Q: The target is PuwD, from Nostocales, with this sequence: MKAMISEQMVQKLVEPSNKKEIPSITEIQDWLIVHMAEMLDISPDEVDVTMLFAEYGLDSAMTVGMIGELEIWLGYSLDPTLVYDYSSIELLSQHIGSVLAANN

The starting binder is a nanobody, numbered sequentially along its chain: QLQLVESGGGLVQPGGSLRLSCEASGFTVRFNIVGWYRQAPGKQRELVAYIYGGDSTKYADSVKGRFTISRDNAKNTVYLQMNSLRPEDTAIYYCAKIDVRSGSGSADYWGKGTPVTVSS

Co-folded model of the target and the binder:
Amino acid sequence: MKAMISEQMVQKLVEPSNKKEIPSITEIQDWLIVHMAEMLDISPDEVDVTMLFAEYGLDSAMTVGMIGELEIWLGYSLDPTLVYDYSSIELLSQHIGSVLAANN
Amino acid sequence: QLQLVESGGGLVQPGGSLRLSCEASGFTVRFNIVGWYRQAPGKQRELVAYIYGGDSTKYADSVKGRFTISRDNAKNTVYLQMNSLRPEDTAIYYCAKIDVRSGSGSADYWGKGTPVTVSS
């Protein structure tokens, strides 16, 4: 009984108390703007956050690559099919930002 | 609130080097676009370099190959390594949090600046 309680207390104390930092919706949107501009070799000013990813001419490989880079940057796993439900920078950033905020 | 504190400016001879630091608070450098601008006397403030994402960088043509922007996300700090300095690099150097939604080169927040003088 004594060792079991001590072990649980030690595990609880060593567990990180710092929550994983998350970006805001605006910060996610800004990342997506600059990443899109890089992929398309255009100015960030030319990126319309309401335009569908398909309208930019992104194919499936570019879209999967974008989600993969976003996962690395965020430190969270993402379902690559999100882009079919949230098919613009604005929709995707709002969804991801809301899900991350709810989990923290 | 949001603060950007520059340091590392000073007087240096042509051909010399300086390293500027920008310590940020109130926001996370890793999740933002942070850069350096400079303003020489009588001139408009101009973008020098910025860094974002997974250490992607962009430089003004006038500094490319001589200056290197970097960051330490654990220290929430951005650096500008300036090599092969020239008298025309003389300016006040400002750290800035850049807002891409307001147009290229616009900044939300500015530091106070750190002066750099390149002269014999």

A: Every structure and effect on binding here comes from a prediction model, so each is a plausible estimate rather than a measurement.

Q: The first round puts Ser56Asn in the binder's CDR2 loop and Arg101Tyr in its CDR3. What happens?

A: Computed binding goes down sharply, so the starting design remains the reference, the best so far. Arg101 hydrogen-bonds to the target's Gln29, while Ser56 has no consistent partner. With both mutated, the binder cannot be placed reliably on the target. Arg101Tyr is the likelier cause, since it replaces a contacting residue, but this round cannot separate the two.

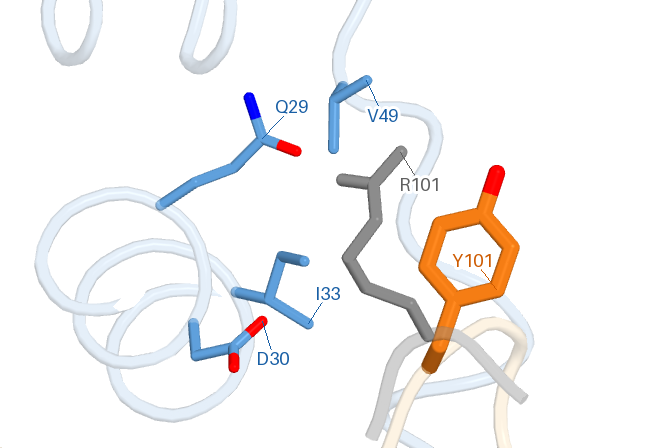
Arg101Tyr is overlaid on the earlier pose, with the old side chain gray, the new one orange, and target Gln29, Asp30, Ile33 and Val49 blue. Throughout, dashed lines are the polar contacts of just the one model drawn; the discussion ignores those that don't recur across predictions.

Q: What about Tyr52Asn, in CDR2?

A: It is a predicted loss. The tyrosine lies against the target's helical residues Val34 and Glu38 and hydrogen-bonds to the glutamate. Asparagine keeps only the Val34 contact, probably because it is too short to span both. The binder's Ser56 picks up a hydrogen bond to target Glu38, but that does not make up the difference.

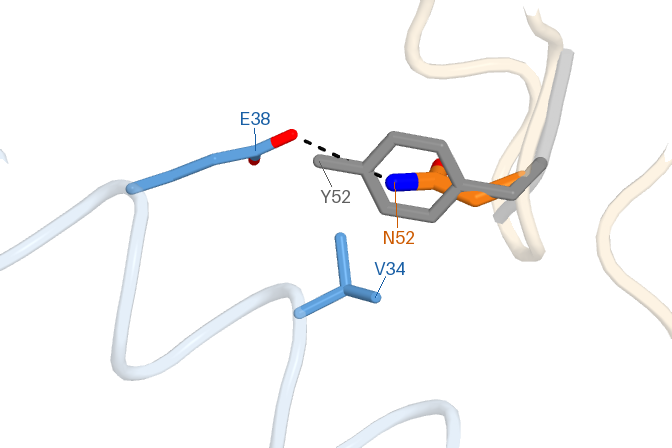
Tyr52Asn is shown with target Val34 and Glu38.

Q: How does Asn32His, in CDR1, fare?

A: It scores below the reference. Both side chains rest against the target's Glu27 and hydrogen-bond to it. Elsewhere, the binder's Asp99 no longer sits close to the like-charged target Asp30, which should if anything help. The contacts do not explain this loss.

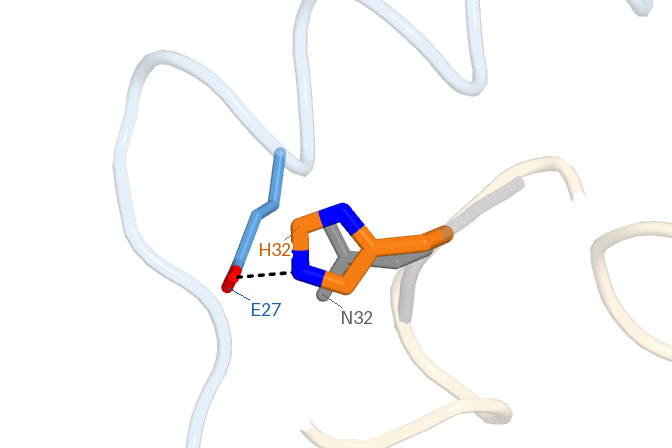
Asn32His appears beside target Glu27.

Q: And Val100Pro, in CDR3?

A: That comes out ahead in the prediction and becomes the new reference. Valine touches the target's Asp30, Ile33, Val34 and Pro44, and proline keeps all but Pro44. Added contact at this position is therefore not the reason. Proline's ring restricts the backbone, so it may hold the loop in a shape that suits the target helix while still offering a nonpolar surface.

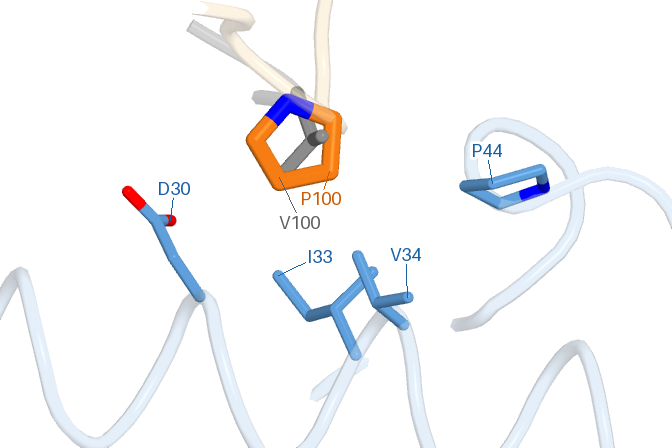
Val100Pro is drawn with target Asp30, Ile33, Val34 and Pro44.

Q: With Pro100 carried forward, what does Arg101Val do?

A: It is predicted to weaken binding greatly. In this reference, the arginine hydrogen-bonds to target Gln29 and leans on target Ile33. Valine only grazes the target's Ile33 and Asp45. A short, branched hydrocarbon side chain cannot donate a hydrogen bond, and it seems to lack the reach to pack well here.

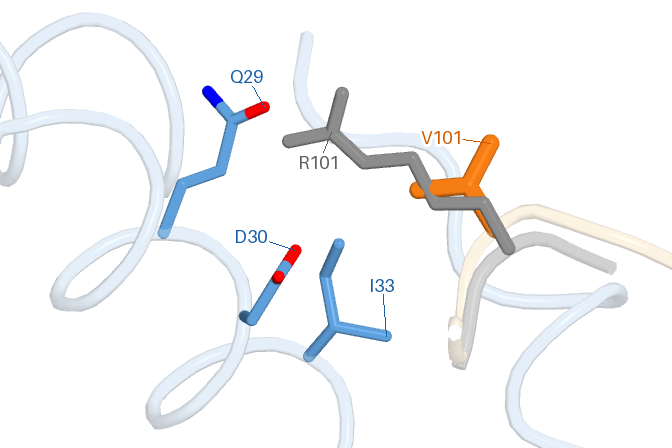
Arg101Val is shown near target Gln29, Asp30 and Ile33.

Q: How does Gly53Ala, in CDR2, compare?

A: It comes out behind in the prediction. Glycine just brushes the target's Trp31 and Trp73, and alanine packs against both. However, the binder's Ile33 loses its packing with target Asp30 and Val34, and the binder's Tyr50 also comes away from Val34. The added methyl may act as a wedge, making local contact at the expense of the neighboring fit.

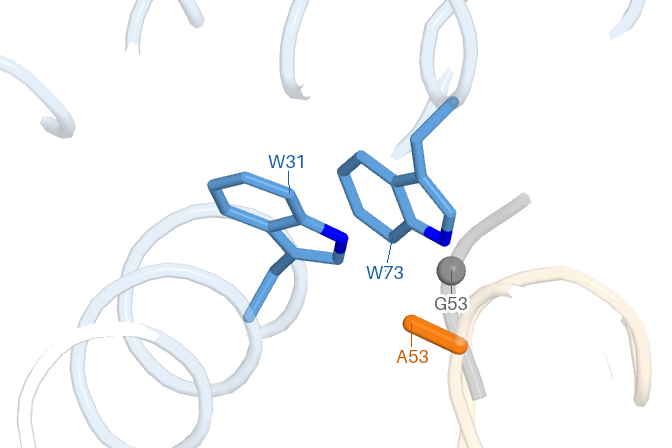
Gly53Ala appears with target Trp31 and Trp73.

Q: What is the result of Pro100Gly, in CDR3?

A: Computed binding goes down. Proline sits against the target's Asp30, Ile33 and Val34, whereas glycine makes only glancing contact with these and with target Pro44. Glycine has no side chain to bury and allows much more backbone movement, and either could contribute.

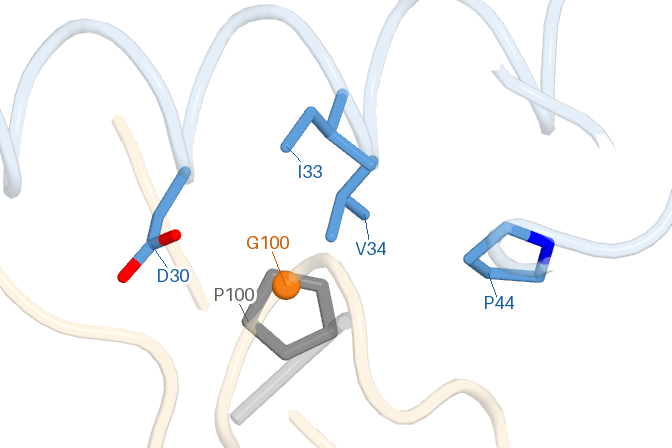
Pro100Gly is drawn beside target Asp30, Ile33, Val34 and Pro44.

Q: Back in CDR1, what does Asn32Tyr give?

A: A large predicted loss. Asparagine packs and hydrogen-bonds with target Glu27, but the tyrosine variant has no dependable bound structure from which to read contacts. Since histidine also falls behind, the position may have little room for an aromatic ring, even one able to hydrogen-bond.

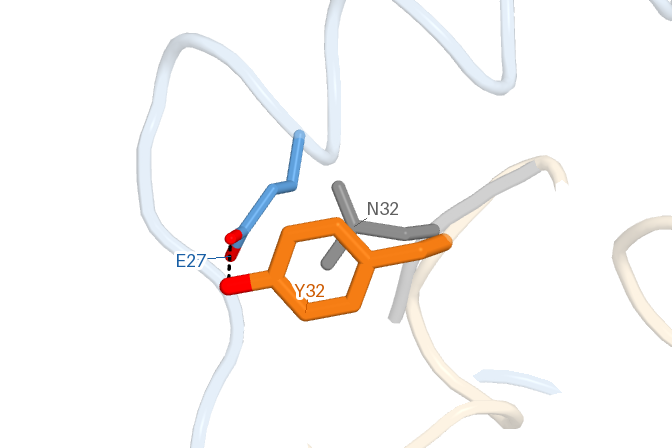
Asn32Tyr is shown next to target Glu27.

Q: This round pairs Phe31Thr in CDR1 with Ser102Asn in CDR3. How does it do?

A: The pair scores far below the reference. Phe31 nestles among the target's loop residues Glu21, Ile22 and Pro23 and its helical residues Glu27 and Trp73, while Ser102 only skims target Asp45. After the mutations, the binder's placement is uncertain. Losing the well-packed ring is the more plausible cause, though this round alone does not isolate it.

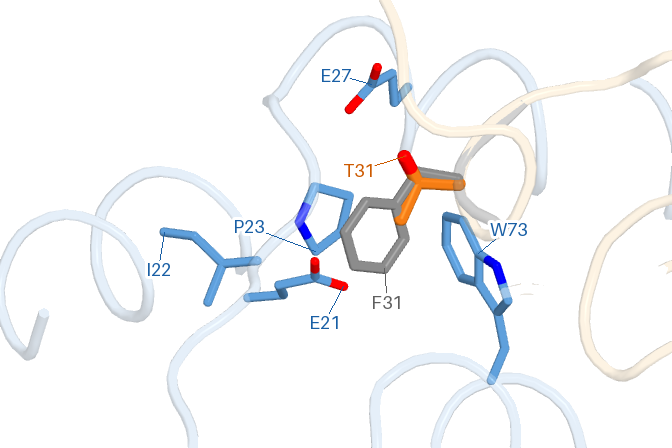
Phe31Thr is overlaid on the earlier pose with target Glu21, Ile22, Pro23, Glu27 and Trp73.

Q: What happens with Arg101Thr, in CDR3?

A: Computed binding drops steeply. Arginine reaches the target's Gln29 and Ile33, whereas with threonine the prediction settles on no trustworthy arrangement. Threonine can hydrogen-bond, but its hydroxyl sits close to the backbone, probably too close to stand in for arginine's tip.

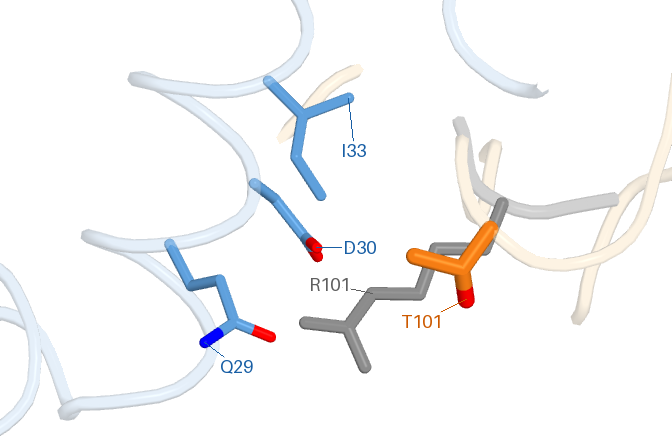
Arg101Thr appears with target Gln29, Asp30 and Ile33.

Q: And Arg101Ser?

A: That is also a large predicted loss. Serine makes only faint contact with the target's Gln29, Asp30 and Ile33, giving up both the hydrogen bond and the packing. Together with valine and threonine, it suggests that a short side chain, polar or not, cannot replace arginine's length and charged end.

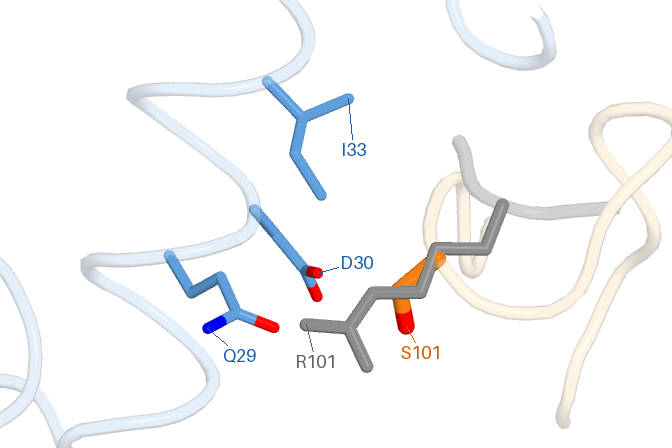
Arg101Ser is drawn near target Gln29, Asp30 and Ile33.

Q: One position earlier, how does Pro100His turn out?

A: It comes out far behind in the prediction. Like proline, histidine packs against the target's Ile33 and Val34. It also reaches target Pro44 and trades packing on target Asp30 for a backbone hydrogen bond. The binder's Arg101 shifts from target Ile33 to Thr26 and Asp30. In CDR2, Tyr50 loses its hydrogen bond to target Glu38, and Tyr52 loses contact with target Trp31. The bulkier residue appears to disturb the wider interface more than its new contacts repay.

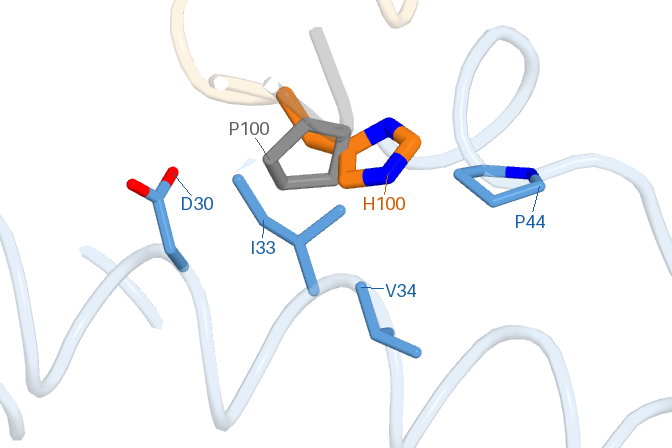
Pro100His is shown with target Asp30, Ile33, Val34 and Pro44.

Q: What about Gly54Leu in CDR2 together with Gly103Phe in CDR3?

A: They bring a predicted gain, and both join Pro100 in the reference. Gly54 scarcely meets target Trp73, whereas leucine rests on the target's helical Ile72 and Trp73. Gly103 only brushes target Asp45, whereas phenylalanine lies against target Pro44. The binder's Arg101 loses its packing with target Ile33. Each new side chain plausibly helps by covering nonpolar surface, but neither can be credited separately.

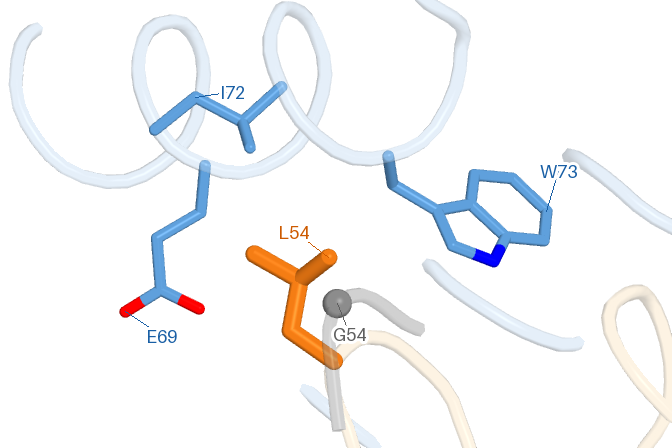
Gly54Leu appears beside target Glu69, Ile72 and Trp73.

Q: On that reference, what does Phe31Thr do by itself?

A: It is predicted to weaken binding severely. The phenylalanine contacts the target's Glu21, Ile22, Pro23, Glu27 and Trp73, and with threonine there is again no reliable placement. This time the mutation stands alone, so it is sufficient for the loss. A small polar side chain presumably cannot fill the space the ring occupies between the target's loop and helices.

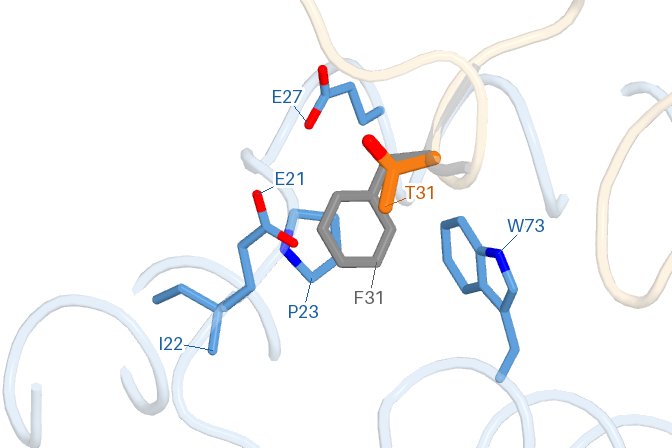
Phe31Thr is laid onto the earlier pose among target Glu21, Ile22, Pro23, Glu27 and Trp73.

Q: How does Arg30Tyr, also in CDR1, fare?

A: Computed binding goes up, and Tyr30 is carried into the reference. Arginine makes hydrogen bonds with target Trp73 that involve the backbone. Tyrosine keeps that bonding and also packs against the tryptophan, while the binder's Arg101 regains its contact with target Ile33. A flat aromatic ring is a natural partner for tryptophan, which may account for the gain.

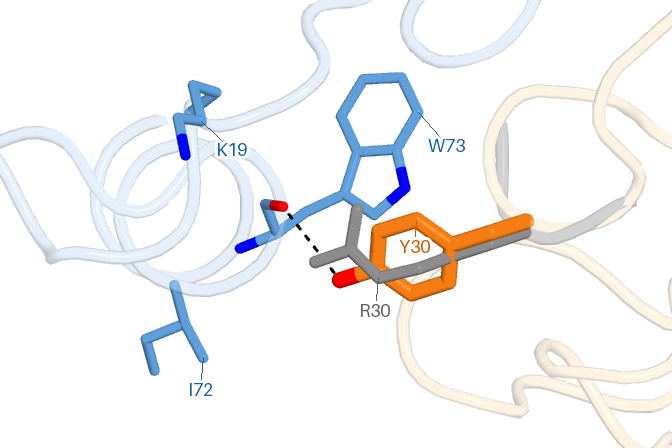
Arg30Tyr is drawn with target Lys19, Ile72 and Trp73.

Q: What comes of Pro100Val combined with Arg101Val, in CDR3?

A: The combination scores far below the reference. Val100 touches target Asp30, Ile33 and Val34, just as proline does. Arg101 in this reference hydrogen-bonds to target Gln29, forms a salt bridge with target Asp30 and rests on target Ile33, while Val101 merely grazes target Asp45. The earlier single mutations suggest that removing arginine does most of the damage, though removing proline may add to it.

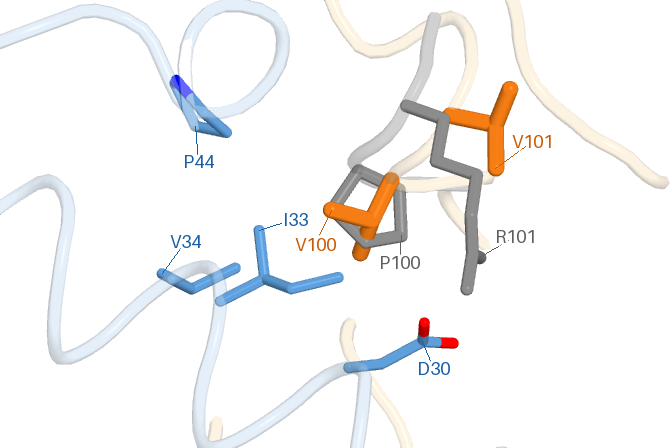
Pro100Val and Arg101Val are shown with the old binder laid onto the new pose, near target Asp30, Ile33, Val34 and Pro44.

Q: Which design ranks highest overall?

A: The one carrying Arg30Tyr, Gly54Leu, Val100Pro and Gly103Phe. It comes out far ahead of the start in the prediction, and its interface is modelled with confidence.

Its sequence is: QLQLVESGGGLVQPGGSLRLSCEASGFTVYFNIVGWYRQAPGKQRELVAYIYGLDSTKYADSVKGRFTISRDNAKNTVYLQMNSLRPEDTAIYYCAKIDPRSFSGSADYWGKGTPVTVSS

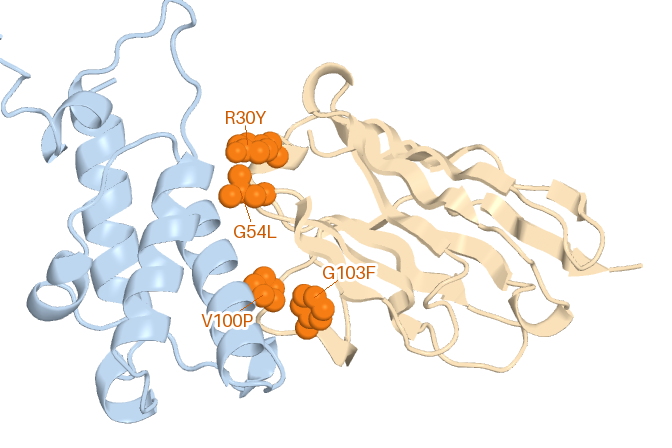
The whole complex shows the target in pale blue and the binder in pale orange, with the side chains of Tyr30, Leu54, Pro100 and Phe103 as orange spheres.

Q: What does this target want from a binder?

A: The predictions favor anchoring on the binder's Phe31 and Arg101. Position 31 suits a large hydrophobic ring between the target's Glu21 to Pro23 loop, Glu27 and Trp73. Position 101 suits a long, positive side chain that reaches target Gln29, Asp30 and Ile33. Beside these anchors, the preferred residues are a small amide at 32, facing target Glu27, and a compact, rigid proline at 100, against target Asp30, Ile33 and Val34.

They also favor tyrosine at 52, which joins the binder's Tyr50 in covering target Val34 and hydrogen-bonding to target Glu38, and tyrosine at 30 against target Trp73. Leu54 and Phe103, supported only as a pair, extend the nonpolar contact over the target's Ile72, Trp73 and Pro44.

The predictions disfavor shortening binder positions 31, 52 or 101, putting an aromatic ring at 32, and placing glycine or histidine at 100. Even alanine at 53 is a predicted loss, so added bulk looks useful only where it leaves the rest of the interface largely in place.